# Fitting an antibody Fv to the sulfur carrier protein ThiS

The surface this antibody covers on ThiS, a sulfur carrier protein from Bacteroidota, takes in a short piece of strand, two helical segments and the loops around them. It mixes acidic and basic side chains with polar and nonpolar ones.

Target sequence: MTIWVNQKEHLYDAPLTLVDLVKQLGKAKKTGIAIAVNNSVVPKNNWGNLMLNDQDKVTIITATQGG

Starting design: VH: EVQLVESGGGLVQPGGSLRLSCAASGFTFRYYDMNWVRQAPGKGLEWVGEIFRGTFPGTTHYAESVKGRFTISRDDSKNSLYLQMNSLKTEDTAVYYCARIATIRGDNYDRPVGMDPWGQGTTVTVSS VL: DIVMTQTPLSLSVTPGQPASISCKSSQSLDFSPDRIELNWVLQKPGQSPQRLIYEASNRASGVPDRFSGSGSGTDFTLKISRVEAEDVGVYYCMQRFDLNTFGQGTKLEIK

Computed backbone of the complex, before any changes:
Amino acid sequence: MTIWVNQKEHLYDAPLTLVDLVKQLGKAKKTGIAIAVNNSVVPKNNWGNLMLNDQDKVTIITATQGG
Amino acid sequence: EVQLVESGGGLVQPGGSLRLSCAASGFTFRYYDMNWVRQAPGKGLEWVGEIFRGTFPGTTHYAESVKGRFTISRDDSKNSLYLQMNSLKTEDTAVYYCARIATIRGDNYDRPVGMDPWGQGTTVTVSS
Amino acid sequence: DIVMTQTPLSLSVTPGQPASISCKSSQSLDFSPDRIELNWVLQKPGQSPQRLIYEASNRASGVPDRFSGSGSGTDFTLKISRVEAEDVGVYYCMQRFDLNTFGQGTKLEIK
């Protein structure tokens, strides 16, 4: 299974949810990030329920603007 | 039936190296995240690090106290987890456990839910 | 890193009496109402740790129903309705929301 994270290829041998991917990337506790899967924003409270499929395109955006 | 067995512990001098192994049986090893946890004599449990399933090589994370000195690896064809420990310090003296991240069945996926089973532990003593 | 704080650190309990252990995290452990990354682990004297409670409130297989877990967000509780001699050991809360972190442990003894 191939997942594209910010246009970079990630290969997985087993199914995972979006929260599993986020934890692998070390971003689970980070604030100010937004995640889209196939151009649809996924609210944080849905990260644990969204299963990733082969060729899914994950975009992770870090908020850079303060205040 | 589901088992983890650690090996490779022993006595080593400060600055030395040691490699621990964890043999898995009774489950499909490649489908599970794996962890190392240690316990210094008379102390509580301390997480050492993790290695995730489903990547090649497996993605790893480490506790700050061991980062840069310890390396976790896995060989899915041998159902084995490894901990390479370098630049050992006296404070690394502990019983080292391997633990599987248990999963529960969701709708279309299995999600991780804590550590089960644990191995019986292997003792590392770092002493001059 | 997420800090896990247990209180009390030690309990001495008469058999048949209840026990309660608090665990507080430095941030919320909820990804959703159904995904709470808080577990309880028991280490009996001379044994390896064993899973007791997962997702804050679910008993692992083989765990007696006198054990119950509750809580969400940052505040969690483990309760034993009637302590038995076999319940002696050290109880740890553990989070897996980001990395993995154990509480300091709560030693349960029979008095």

Residues are numbered sequentially along each chain, without an antibody numbering scheme. All structures and outcomes here are computed predictions, and none has been checked by experiment. Each trial changes the parent, meaning the best design so far, and is judged against it.

## Trial 1: light-chain F31->S and E37->D

Would a variant with light-chain F31->S and E37->D be preferred over the parent for engaging the target?

Result: No, the parent is predicted to bind better and stays. In its CDR-L1, F31 rests against target V19, K23 and A28, while E37 forms a salt bridge with K23. The variant cannot be placed reliably on the target. Serine gives up a broad nonpolar face and aspartate shortens the acid's reach, so either change could be responsible.

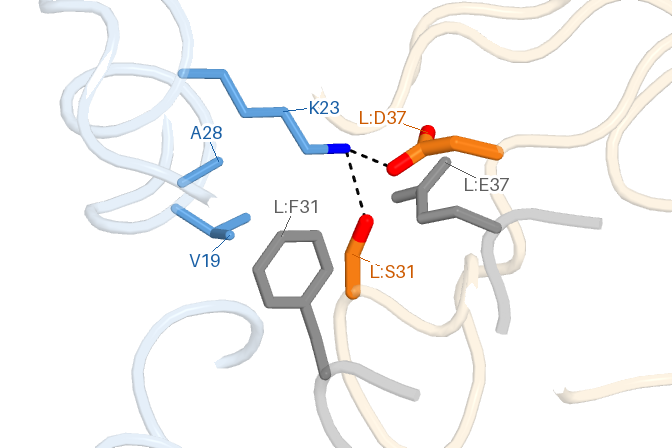
Light-chain F31->S and E37->D near target V19, K23 and A28, with old side chains gray, new ones orange and target residues blue. Throughout, dashed lines are the polar contacts of just the one model drawn; some don't hold up in repeat predictions, and the text doesn't count them.

## Trial 2: heavy-chain Y109->H

Evaluate heavy-chain Y109->H: better binder, worse binder, or equivalent?

Result: Equivalent in the prediction, so tyrosine stays. Both rings at this CDR-H3 position lie against target T17, N49 and M51 and hydrogen-bond to the backbone of G48. Histidine drops the hydrogen bond to target N49, and heavy-chain F56 leaves target D13. A smaller polar ring apparently does enough of the same work.

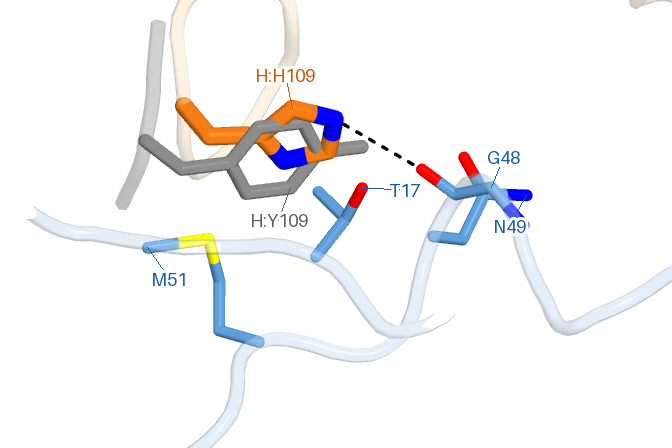
Heavy-chain Y109->H with target T17, G48, N49 and M51.

## Trial 3: light-chain S32->D

Does light-chain S32->D cost us anything in binding to the target?

Result: No cost; predicted binding holds, though the change is not kept. In CDR-L1, serine only grazes target N45, whereas aspartate makes fuller contact. Meanwhile heavy-chain R53 loses its hydrogen bond to the target P15 backbone, and heavy-chain F56 loses touch with target D13. The gain and losses may cancel.

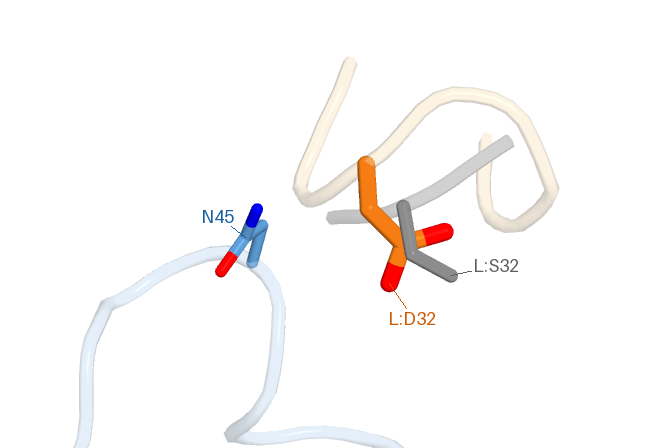
Light-chain S32->D beside target N45.

## Trial 4: light-chain E37->F and R96->N

Would light-chain E37->F with R96->N be preferred over the parent?

Result: No, the parent is expected to bind better and is retained. Both positions hold target K23, E37 by a salt bridge and R96, in CDR-L3, by a backbone hydrogen bond. Asparagine removes a positive charge close to that lysine, but phenylalanine removes its acidic partner. The lost pairing may outweigh any relief, although the changes are not separated and the variant has no dependable modelled placement.

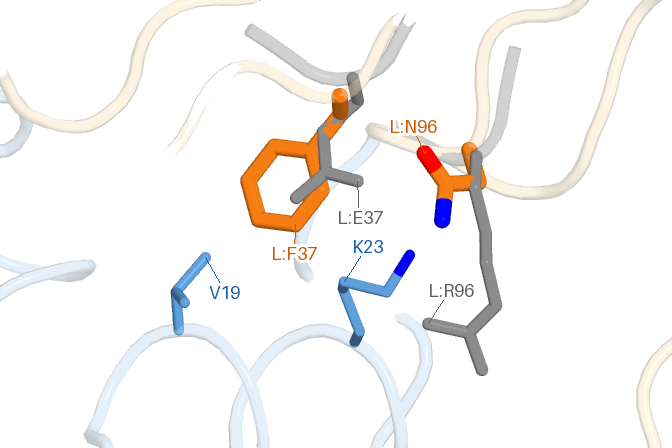
Light-chain E37->F and R96->N with target V19 and K23.

## Trial 5: heavy-chain F56->R and light-chain F97->Y

Evaluate heavy-chain F56->R with light-chain F97->Y: better binder, worse binder, or equivalent?

Result: A better predicted binder, and the new parent. In CDR-H2, arginine turns a simple contact with target D13 into a salt bridge, while heavy-chain R30 loses its own bridge to that residue. In CDR-L3, the ring at 97 shifts from target K29 to A28, and the tyrosine hydrogen-bonds to target K44. Heavy-chain Y109 also gains contact with target P15 and D20, including a hydrogen bond to D20. Both changes offer plausible chemistry, and this trial cannot divide the credit.

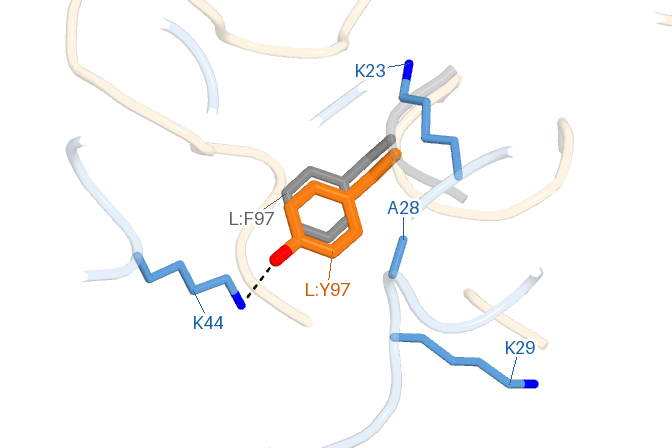
Light-chain F97->Y among target K23, A28, K29 and K44.

## Trial 6: light-chain R35->L

Does light-chain R35->L cost us anything in binding?

Result: Yes, predicted binding weakens, and arginine stays. This CDR-L1 residue hydrogen-bonds to target T17, touches V19 and forms a salt bridge with D20. Leucine keeps only the V19 contact. Heavy-chain R53 picks up a bridge to target D20, but heavy-chain Y109 loses target P15 and D20. The polar contacts of R35 seem worth the drawback of sitting near the positive target K23.

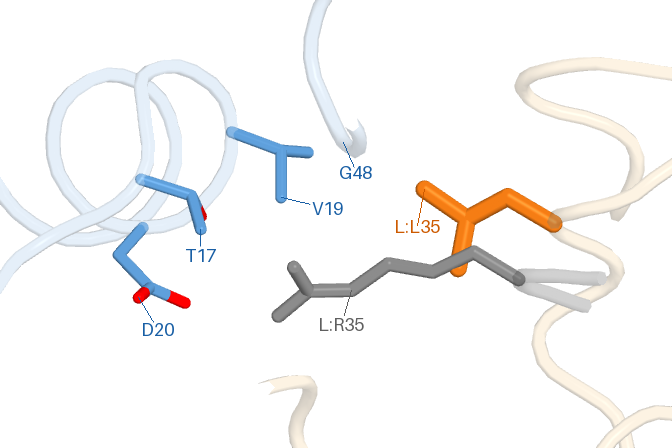
Light-chain R35->L with target T17, V19, D20 and G48.

## Trial 7: heavy-chain F52->H

Would the heavy-chain F52->H variant be preferred for engaging the target?

Result: No, the parent is predicted to bind far better and stays. F52, in CDR-H2, lies against Q24 on a target helix. With histidine, no trustworthy binding arrangement emerges. A smaller, more polar ring may support the glutamine poorly, but that contact alone does not explain so large a drop.

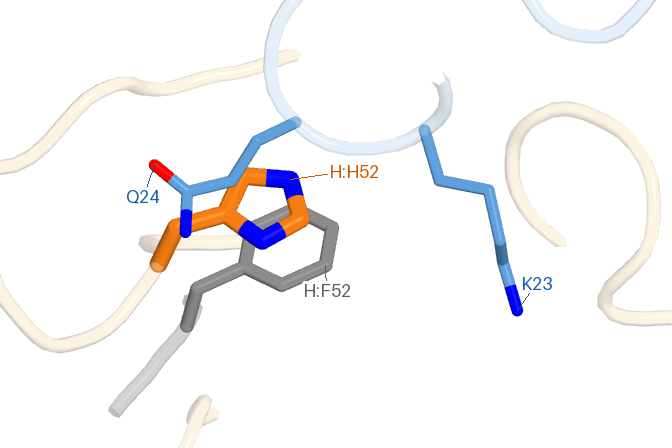
Heavy-chain F52->H beside target K23 and Q24.

## Trial 8: heavy-chain Y109->F and light-chain E37->R

Evaluate heavy-chain Y109->F with light-chain E37->R: better, worse, or equivalent?

Result: A far worse predicted binder, so neither change is kept. In the parent, Y109 hydrogen-bonds to target D20 and E37 pairs with target K23. Phenylalanine lacks the hydroxyl, and arginine would confront the lysine with a like charge. The charge reversal is a natural suspect, but it is not tested alone, and the variant's position on the target is uncertain.

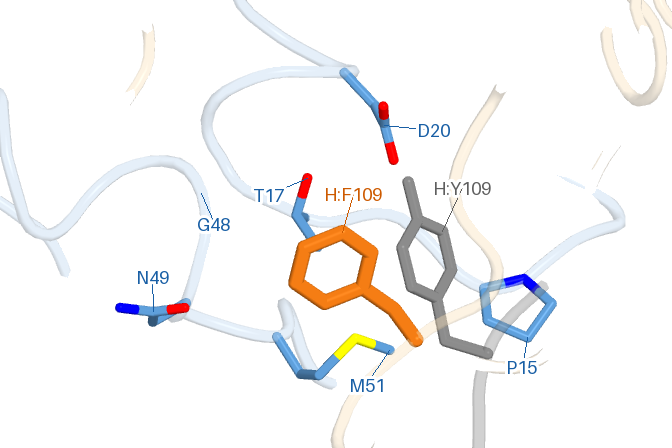
Heavy-chain Y109->F, laid onto the parent's pose, with target P15, T17, D20 and M51.

## Trial 9: heavy-chain T55->S and N108->M

Do heavy-chain T55->S and N108->M cost us anything in binding?

Result: No, they gain predicted binding, and both carry forward. Serine in CDR-H2 sits against target Y12, as threonine does. In CDR-H3, asparagine brushes target P15 and M51, and methionine brushes only M51. These contacts neither explain the gain nor show which change provides it.

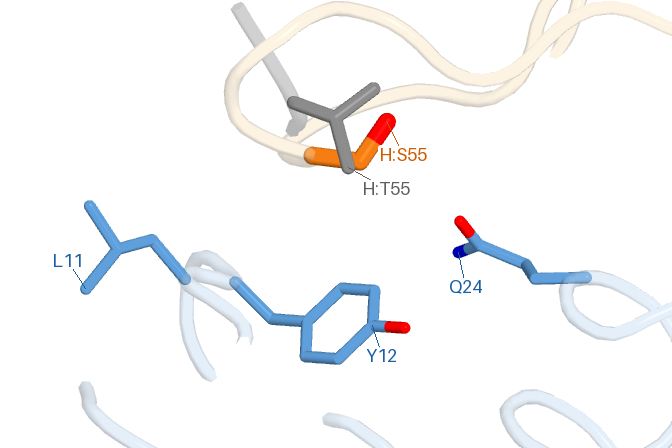
Heavy-chain T55->S with target L11, Y12 and Q24.

## Trial 10: heavy-chain S55->I

Would heavy-chain S55->I be preferred over the parent?

Result: No, the parent binds far better in the prediction, and serine stays. Isoleucine still meets target Y12, while light-chain D1 loses its salt bridge to target K29. Since serine and threonine are both accommodated, this spot beside the target strand probably suits a small side chain with a hydroxyl better than a bulkier hydrocarbon.

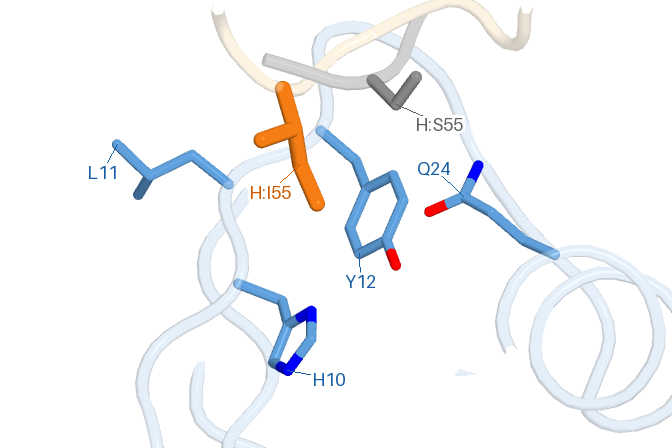
Heavy-chain S55->I with target H10, L11, Y12 and Q24.

## Trial 11: heavy-chain R56->N

Evaluate heavy-chain R56->N: better binder, worse binder, or equivalent?

Result: A far worse binder as modelled, so the parent stands. Arginine leans on target L11, shares a backbone-to-backbone hydrogen bond with it and forms a salt bridge with target D13. Asparagine holds no lasting contact with the target. A short polar side chain may offer too little surface to settle this loop against the strand.

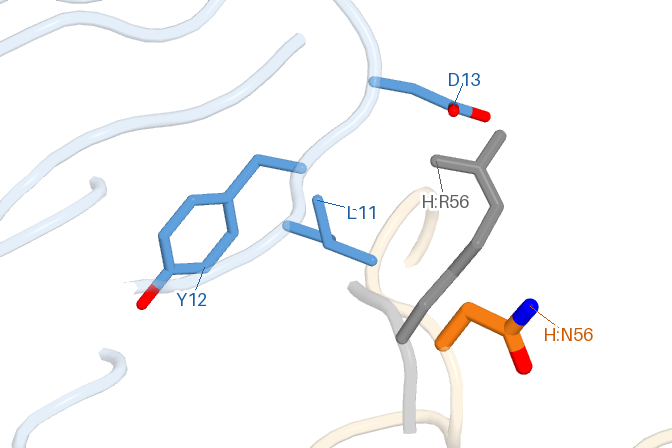
Heavy-chain R56->N beside target L11, Y12 and D13.

## Trial 12: light-chain L29->V

Does light-chain L29->V cost us anything in binding?

Result: No, computed binding improves, and valine joins the parent. Neither side chain at this CDR-L1 position makes a persistent target contact, and light-chain D1 even loses its bridge to target K29. The contacts do not account for the improvement. One possibility is that valine adjusts the loop that presents light-chain F31 and R35.

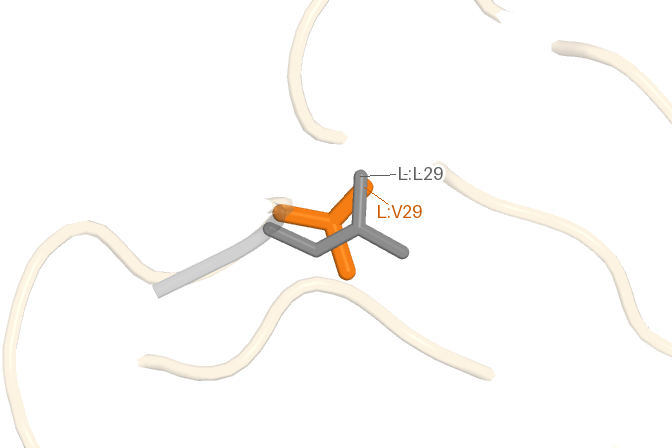
Light-chain L29->V, with no target residue close enough to draw.

## Trial 13: heavy-chain T59->D and Y109->W

Would heavy-chain T59->D with Y109->W be preferred for engaging the target?

Result: No, the parent is expected to bind far better and is kept. T59, in CDR-H2, touches target Q24, while Y109 fits among target P15, T17, D20 and M51 and hydrogen-bonds to D20. The variant finds no convincing placement. Aspartate may bring an unpaired charge into the interface, and tryptophan may be too large for the tyrosine site, but the two effects cannot be separated.

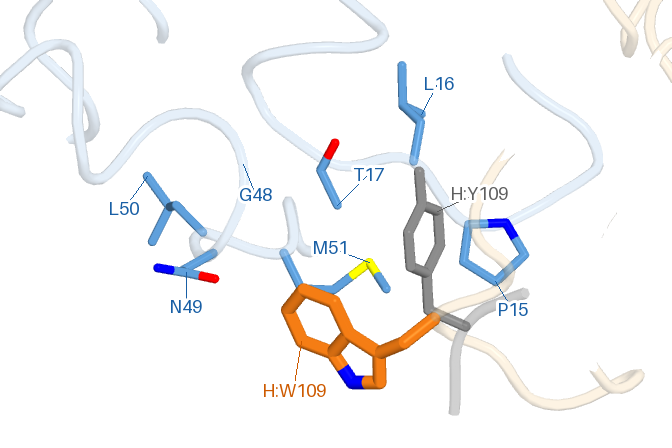
Heavy-chain Y109->W among target P15, T17, G48, N49 and M51.

## Trial 14: heavy-chain R56->L

Evaluate heavy-chain R56->L: better binder, worse binder, or equivalent?

Result: A better predicted binder, which becomes the parent. Leucine keeps the backbone hydrogen bond with target L11 and still nestles against L11 and D13. The salt bridge to D13 goes, while light-chain D1 regains its bridge to target K29. Read alongside asparagine, this suggests that position 56 depends on nonpolar surface and backbone pairing more than on charge.

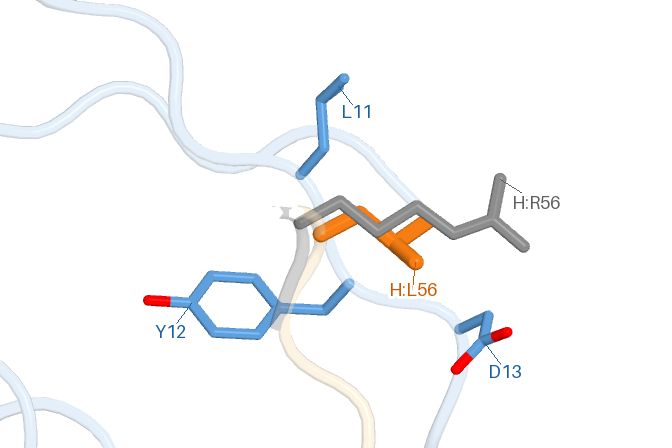
Heavy-chain R56->L beside target L11, Y12 and D13.

## Trial 15: light-chain Y97->F

Does light-chain Y97->F cost us anything in binding?

Result: No cost; modelled binding holds, and the parent keeps tyrosine. Phenylalanine stays against target A28 and K44 but loses the hydrogen bonds to K44 and the A28 backbone. Heavy-chain R30 regains its bridge to target D13. The hydroxyl appears dispensable, which hints that heavy-chain F56->R supplies the gain in trial 5, although the parent differs there.

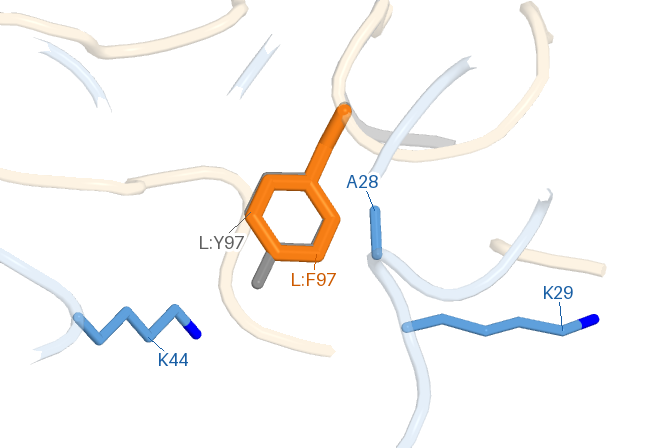
Light-chain Y97->F with target A28, K29 and K44.

## The design and its target

The best design overall comes from trial 14. It differs from the start by heavy-chain T55->S, F56->L and N108->M and light-chain L29->V and F97->Y. It is predicted to bind far better than the start, and its interface is modelled with confidence.

Final design: VH: EVQLVESGGGLVQPGGSLRLSCAASGFTFRYYDMNWVRQAPGKGLEWVGEIFRGSLPGTTHYAESVKGRFTISRDDSKNSLYLQMNSLKTEDTAVYYCARIATIRGDMYDRPVGMDPWGQGTTVTVSS VL: DIVMTQTPLSLSVTPGQPASISCKSSQSVDFSPDRIELNWVLQKPGQSPQRLIYEASNRASGVPDRFSGSGSGTDFTLKISRVEAEDVGVYYCMQRYDLNTFGQGTKLEIK

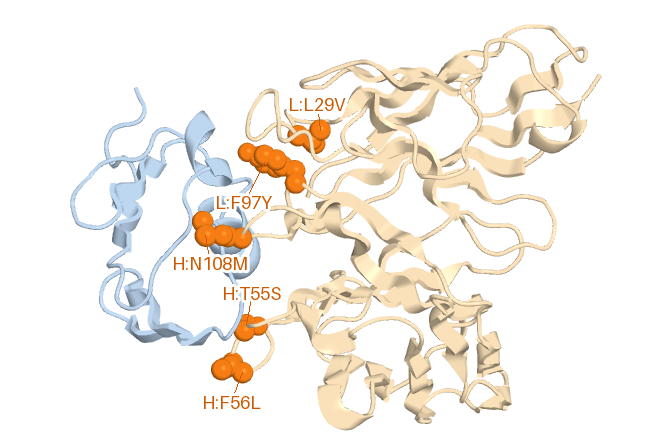
The whole final complex, with the target pale blue, the binder pale orange and side chains that differ from the start as orange spheres.

Along target L11 to D13, the predictions favor backbone pairing through heavy-chain G54 and L56, with a small residue at 55 and leucine's nonpolar surface at 56. They disfavor isoleucine at 55 and asparagine at 56. Target Q24 is held by heavy-chain F52, T59 and H61, with phenylalanine strongly preferred to histidine at 52. Heavy-chain 109 appears to suit a polar ring: tyrosine, or histidine in the starting design.

On the light chain, the predictions favor complementary charges, with R35 facing target D20 and E37 facing target K23, and the best design also pairs D98 with target K29. Aromatic rings at light-chain 31 and 97 cover the neighboring surface, and either phenylalanine or tyrosine serves at 97. Behind the interface, valine is preferred to leucine at light-chain 29. The predictions argue against trading light-chain R35 for leucine and suggest leaving E37 alone, since every variant that replaces it fares worse, though always alongside another change.